The starting design is a 118-residue nanobody modelled against a DUF1476 domain-containing protein from Rhizobiaceae, possibly a single domain of it.

Target: MTALKKRAQALENQFARQAEIQFKARVRGSKMVGRWAAYTMGLDDVEAYARTVAVKQVVEPHRLLEQLRQDFSSAGVAVSDADIDSRIHQFIEQATDEIFAGQ

Starting nanobody: QVQLVESGGGLVQAGGSLRLSCVVSGSYDLDTVFGWYRQAPGKQRELVAAILTEGATNYVDSVKGRFTISKDNAKKTVYLQMNSLKPEDTADYFCNLDRVFTNEPDVWGQGTQVTVSS

Folding the sequences together gives this model.
């Protein structure tokens, strides 16, 4: 195997592992986001709501912020898009750290 | 203790179909994600499809519309229905149980080989 081929394989392996960890971190982190949102809205069944947020992350991850914005609006709770986005990034980063620590 | 056993792989012509099964033994909770992964020779393992305990599904773009992940809770079995198979789908297919909401390690099956001939 040439040096160039070995280098290409190493980069491919790194990207595949990173993608797997990113998927798992998004699922775990979105449940954390869901708990935060449920507490902020004062919902009775925090874990049931958090599961709906995790489902959204699996099905349509690029629309997670939109769903949270709609839910806050329906609950009459004022949370800016910037605050929602900040929380999503914060919890995904926390989930990433936890997944690495559990390896 | 949870164990996963895959079956249903084999040799199939392009355009054909296969159904993979993953039998789950042991107990697992509501916060479990099941996944099918595949690994072609010389490549990294990649996620193909995932299903949450609540039934929500996710697919990588290359298999959308062709593959369907499902589960039968009574049989404790996760399925991957693979239709319109292409030679590039040739890989070892692995079932995965992920407790993404805890720090417990993933559980993997032994894999089942799918070979798609042109």
């Amino acid at each position: 195997m040439t040096a160039l081929k070995k280098r290409a394989q190493a980069l491919e392996n790194q990207f595949a592992r990173q993608a797997e960890i990113q998927f798992k971190a998004r699922v775990r982190g979105s449940k954390m986001v869901g708990r935060w949102a449920a507490y902020t809205m004062g919902l009775d069944d925090v874990e049931a709501y958090a599961r709906t947020v995790a489902v959204k992350q699996v099905v349509e991850p690029h629309r997670l912020l939109e769903q949270l914005r709609q839910d806050f609006s329906s609950a009459g709770v004022a949370v800016s898009d910037a605050d929602i986005d900040s929380r999503i990034h914060q919890f995904i980063e926390q989930a990433t750290d936890e997944i690495f620590a559990g390896q | 203790q949870v164990q996963l056993v895959e079956s249903g792989g084999g040799l199939v012509q392009a355009g054909g179909s296969l159904r993979l099964s993953c039998v789950v033994s042991g107990s697992y909770d509501l916060d479990t994600v099941f996944g099918w992964y595949r690994q072609a020779p010389g490549k990294q393992r990649e996620l193909v499809a995932a299903i949450l305990t609540e039934g929500a599904t996710n697919y990588v773009d290359s298999v959308k519309g062709r593959f369907t992940i499902s589960k039968d809770n009574a049989k404790k079995t996760v399925y991957l229905q693979m239709n319109s198979l292409k030679p590039e789908d040739t890989a070892d297919y692995f079932c995965n149980l992920d407790r993404v909401f805890t720090n417990e390690p993933d559980v993997w099956g032994q894999g089942t080989q799918v070979t798609v001939s042109s």

Residues are numbered sequentially along each chain, without an antibody scheme. All structures and outcomes here are computed predictions, presumably sensible estimates but not experimental measurements.

The nanobody lies against a helical surface. Its framework residues G42, Q44, Y37 and L47 meet target Q9, N13, E20 and F23, respectively. In CDR1, D31 forms a salt bridge with target K31. CDR2 covers target F23, V55 and V58, and its E54 pairs with target R51. In CDR3, D98 and D106 pair with target K24, while V100, F101 and T102 gather around target R28.

Each candidate is built on and compared with the best design so far, called the reference. Mutations always refer to the nanobody.

## Candidate 1: D31W and T57L

With D31W in CDR1 and T57L in CDR2, the design ranks worse. D31 pairs with target K31, whereas T57 only grazes target V58. Losing the salt bridge is a plausible cause, but the mutations come together and the model cannot place the variant reliably.

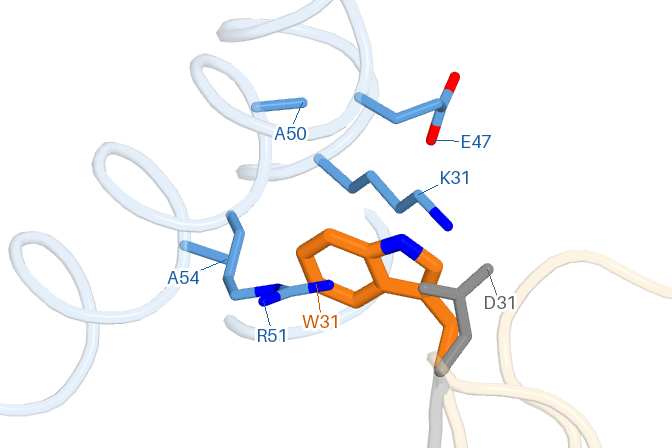
D31W near target K31, E47 and R51, with the old side chain gray, the new one orange and target residues blue. Throughout, dashed lines are the polar contacts of just the one model drawn; the text follows the consensus of the predictions, so the two can differ.

## Candidate 2: N103P

N103P, in CDR3, leaves predicted affinity about the same. The asparagine has no stable contact, and proline merely brushes target R28 and G102. Elsewhere, binder N58 gains a hydrogen bond to the backbone of target V58, while binder D98 loses its salt bridge.

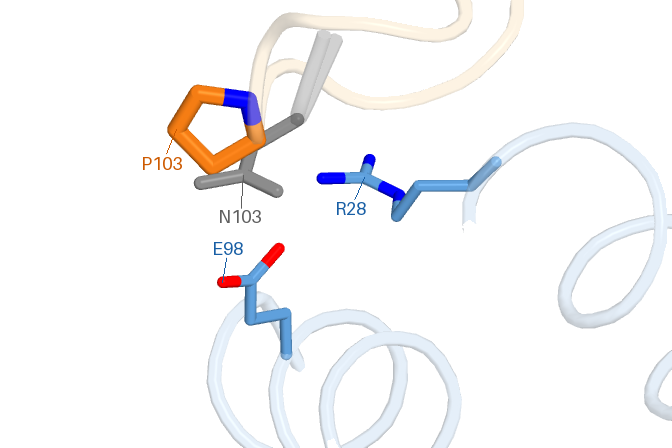
N103P beside target R28 and E98.

## Candidate 3: D98T and N103F

The CDR3 pair D98T and N103F ranks level with the reference. Threonine keeps the packing against target K24 without the salt bridge, and phenylalanine reaches target E98. Either these effects cancel or neither matters much.

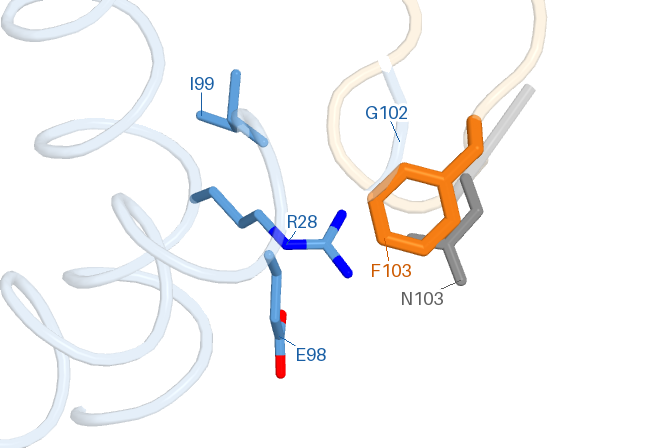
N103F with target R28, E98, I99 and G102.

## Candidate 4: E54T

The E54T variant is expected to be a weaker binder. In CDR2, the glutamate both lies against target R51 and forms a salt bridge with it. A short, neutral threonine presumably cannot replace that pairing, though the variant's position is too uncertain to show new contacts.

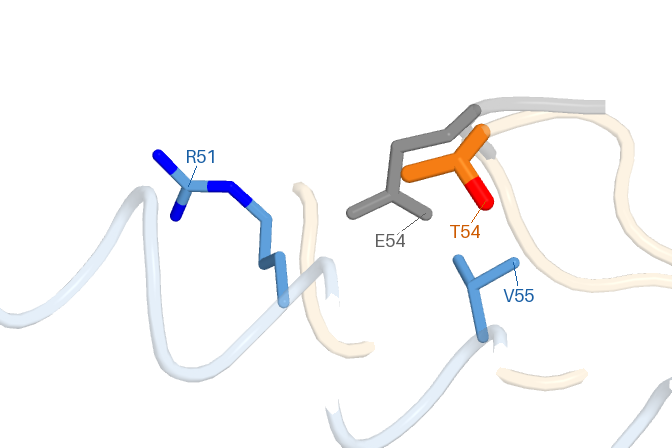
E54T near target R51 and V55.

## Candidate 5: D31Q

D31Q is disfavored by the calculation, and no dependable binding mode emerges. Glutamine can hydrogen-bond but carries no charge, so this single mutation suggests that the salt bridge from CDR1 to target K31 matters.

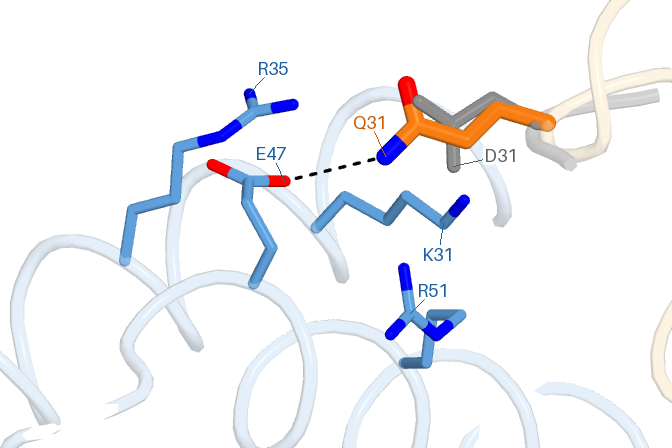
D31Q among target K31, R35, E47 and R51.

## Candidate 6: T57R

Predicted binding is essentially unchanged by T57R. Like threonine, arginine only skims target V58, so this CDR2 position probably lies too far toward the edge for the added charge to count.

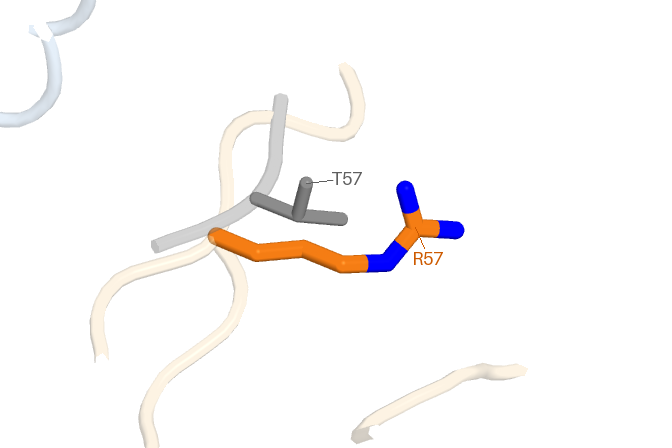
T57R, with no target residue near enough to draw.

## Candidate 7: F101G

F101G ranks about the same. This CDR3 mutation exchanges a ring resting on target R28 and K31 for a faint contact with target R35, and binder V100 loses its backbone hydrogen bond to R28. The contacts do not explain why these losses cost so little.

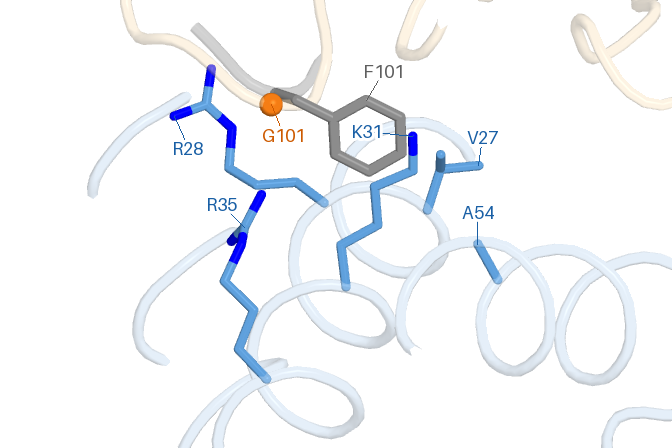
F101G near target R28, K31 and R35.

## Candidate 8: D106Y

D106Y is predicted to diminish binding. This CDR3 aspartate pairs with target K24 but also sits near the like charge of target E20. The attraction may outweigh the repulsion, or tyrosine may be too bulky; the variant cannot be placed well enough to tell.

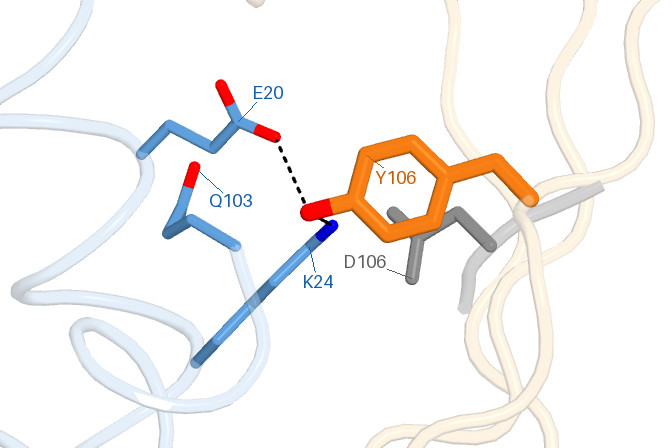
D106Y beside target E20, K24 and Q103.

## Candidate 9: T57L and T102N

Predicted affinity is lower with T57L and T102N, and the modelled arrangement is unreliable. T57 is peripheral, while T102 in CDR3 makes a backbone hydrogen bond to target R28. Asparagine might disturb that loop, but T57L is also present in the disfavored candidate 1, so neither mutation can be singled out.

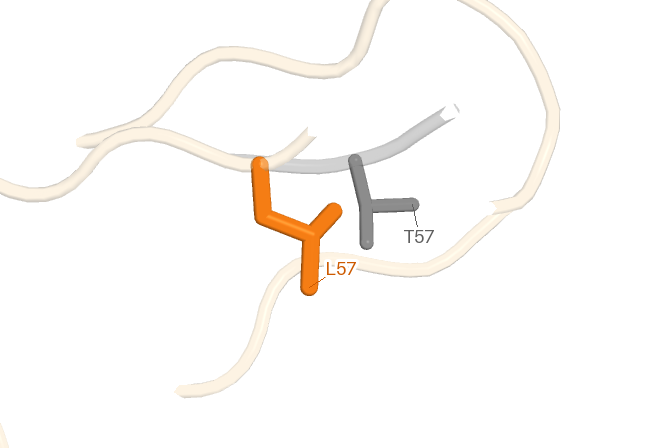
T57L, with no target residue within drawing range.

## Candidate 10: D98S

D98S ranks better and becomes the reference. Serine gives up the aspartate's packing and salt bridge with target K24, keeping only a glancing contact, so the contacts do not explain the gain. Perhaps burying a charge here costs more than the pairing returns, although threonine brings no gain when combined with N103F.

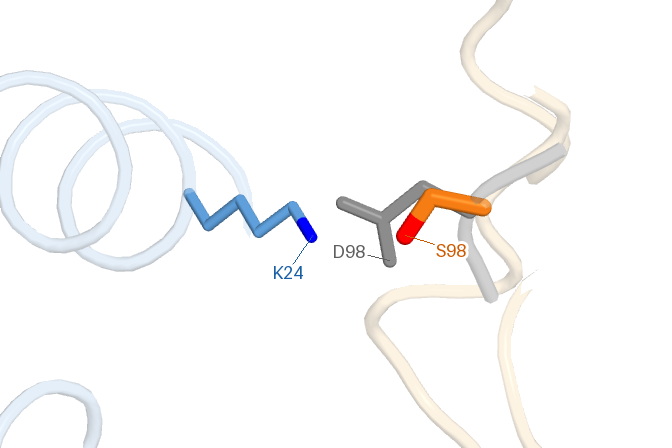
D98S next to target K24.

## Candidate 11: A50S and N58F

Together, A50S and N58F are predicted to boost binding, and both are carried forward. In the current reference, both CDR2 positions lie against target F23, and they still do after mutation. An aromatic ring at binder position 58 plausibly suits F23 better than a polar amide, but its contribution cannot be separated from the serine's.

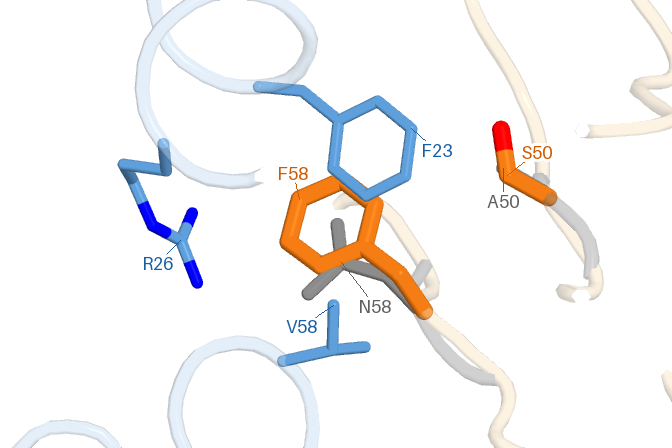
N58F and A50S with target F23, R26 and V58.

## Candidate 12: E54L and F101L

Combining E54L with F101L gives a far worse ranking. E54 contacts target V55 and pairs with R51, while F101 rests on target R28 and K31. The variant has no trustworthy placement, but the earlier mutations at these positions point to the lost glutamate as the likelier cause.

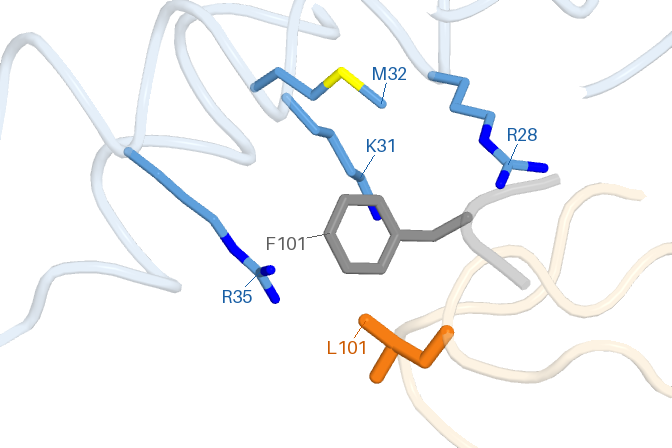
F101L, overlaid on the earlier design's pose, near target R28, K31, M32 and R35.

## Candidate 13: V100I

The calculation is indifferent to V100I. Isoleucine retains this CDR3 position's packing on target K24 and backbone hydrogen bond to R28, and adds packing against V27 and R28. The extra methylene apparently fits without benefit, so valine stays.

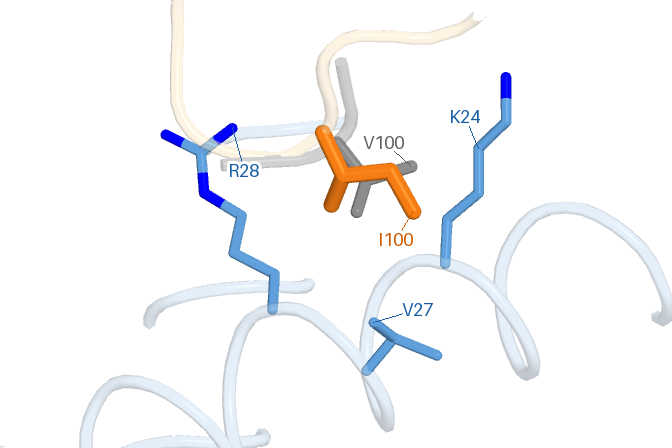
V100I against target K24, V27 and R28.

## Candidate 14: L52F and T102G

L52F with T102G is expected to bind more weakly. In CDR2, leucine contacts target A54 and V58, whereas phenylalanine meets V27, V55 and V58. Glycine turns a marginal contact with target R28 into a backbone hydrogen bond.

Elsewhere, binder D31 gains a salt bridge to target R51, binder F58 reaches target V58, and binder V100 moves from target K24 to K31. These contacts do not account for the decline, though a crowded ring or a looser loop might.

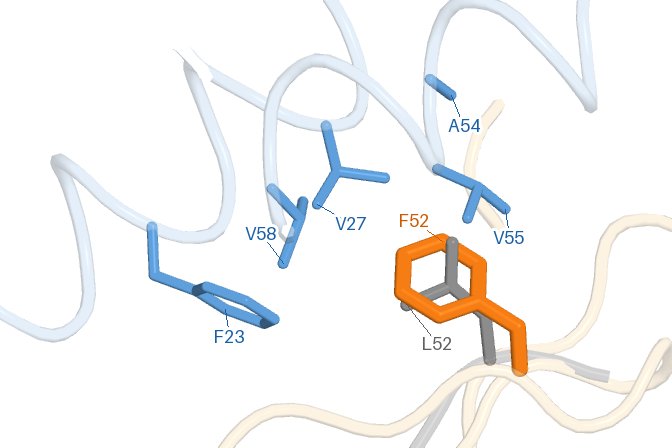
L52F amid target F23, V27, A54, V55 and V58.

## Candidate 15: V100R and N103P

Predicted affinity is far lower for V100R with N103P, and the model finds no convincing complex. N103 only brushes target R28, and proline there is tolerated in candidate 2. Suspicion therefore falls on the arginine, which brings a positive charge to a position lying against target K24 and R28.

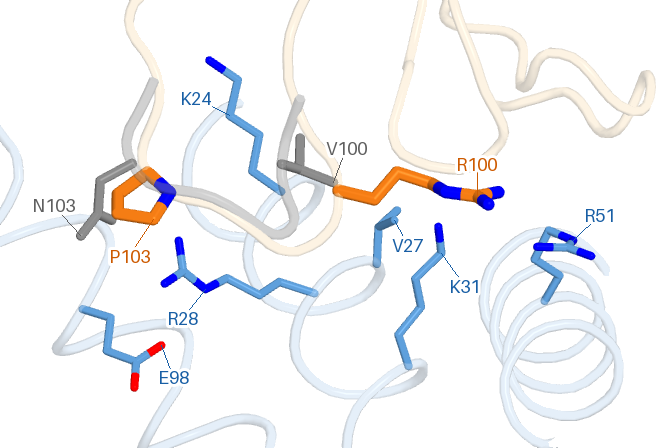
V100R and N103P, overlaid on the earlier design's pose, near target K24, R28, K31 and E98.

## Candidate 16: S98W

S98W is strongly favored by the calculation and becomes the reference. Where serine scarcely reaches target K24, tryptophan packs against both K24 and V27, and binder V100 shifts from K24 to target K31. The broad indole probably covers the valine and the hydrocarbon stem of the lysine, a surface that smaller residues leave partly open.

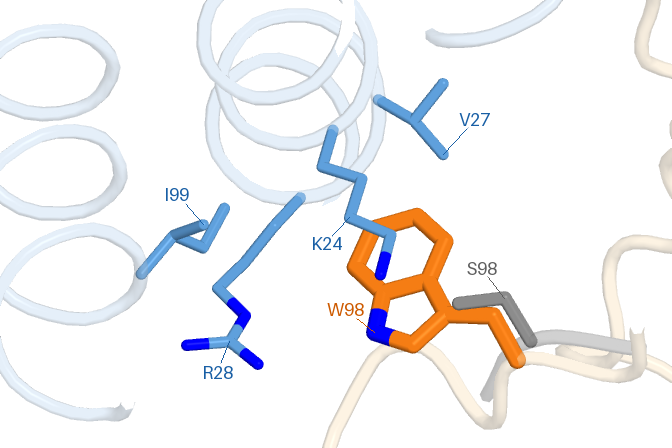
S98W with target K24, V27, R28 and I99.

## Candidate 17: W98D

Restoring the original aspartate with W98D is predicted to diminish binding sharply. It makes only slight contact with target K24, without the starting salt bridge, and no longer reaches V27. Binder L52 also loses target V55, and binder V100 loses target K31. This supports the inference that nonpolar coverage suits the position better than charge.

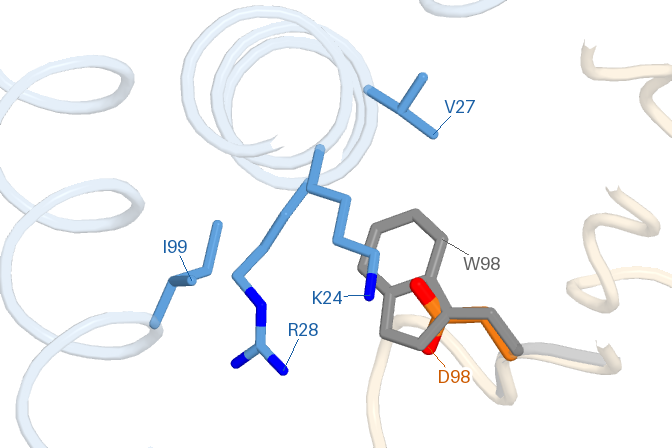
W98D with target K24, V27, R28 and I99.

## Candidate 18: D31Y

The D31Y variant is expected to be a much weaker binder. Aspartate pairs with target K31 despite the nearby like charge of target E47; tyrosine packs against both and hydrogen-bonds to E47. Binder E46 gains packing on target A16 and binder T102 a backbone hydrogen bond to target R28, but binder L52 loses target A54 and V55. As with glutamine, neutral chemistry seems unable to replace the salt bridge.

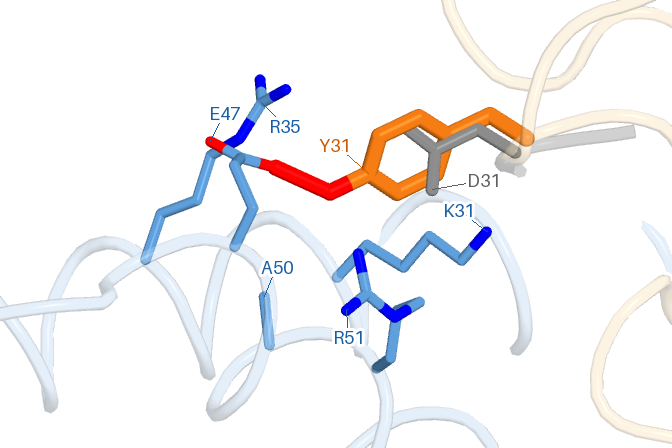
D31Y among target K31, R35, E47 and R51.

## The final design

The best design overall is candidate 16, which differs from the start by A50S, N58F and D98W. It ranks far better than the starting nanobody, and its interface is predicted with confidence.

Final nanobody: QVQLVESGGGLVQAGGSLRLSCVVSGSYDLDTVFGWYRQAPGKQRELVASILTEGATFYVDSVKGRFTISKDNAKKTVYLQMNSLKPEDTADYFCNLWRVFTNEPDVWGQGTQVTVSS

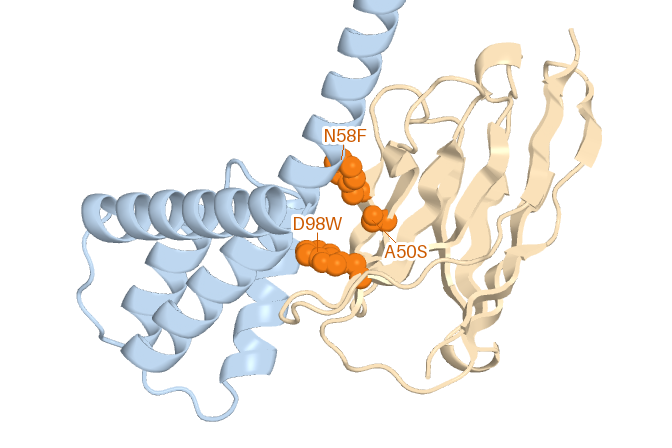
The final complex, with the target pale blue, the binder pale orange and side chains that differ from the start shown as orange spheres.

The predictions favor a nonpolar center flanked by acidic residues. The clearest gain comes from a large aromatic at binder position 98, covering target K24 and V27. Binder S50 and F58 are favored as a pair against target F23. Valine or isoleucine suits position 100, and L52 covers target A54, V55 and V58. The framework contacts with target Q9, N13, E20 and F23 are present in the final model but remain untested.

Around this center, the calculation prefers to keep binder D31, E54 and D106 opposite target K31, R51 and K24, respectively; every candidate that neutralizes one of them ranks worse. It also disfavors aspartate at position 98 and, less certainly because each is tested only in pairs, arginine at 100, phenylalanine at 52 and leucine at 57. Arginine at 57, glycine at 101 and proline at 103 are tolerated without gain, so additional or lost contacts alone are a poor guide to predicted affinity for this target.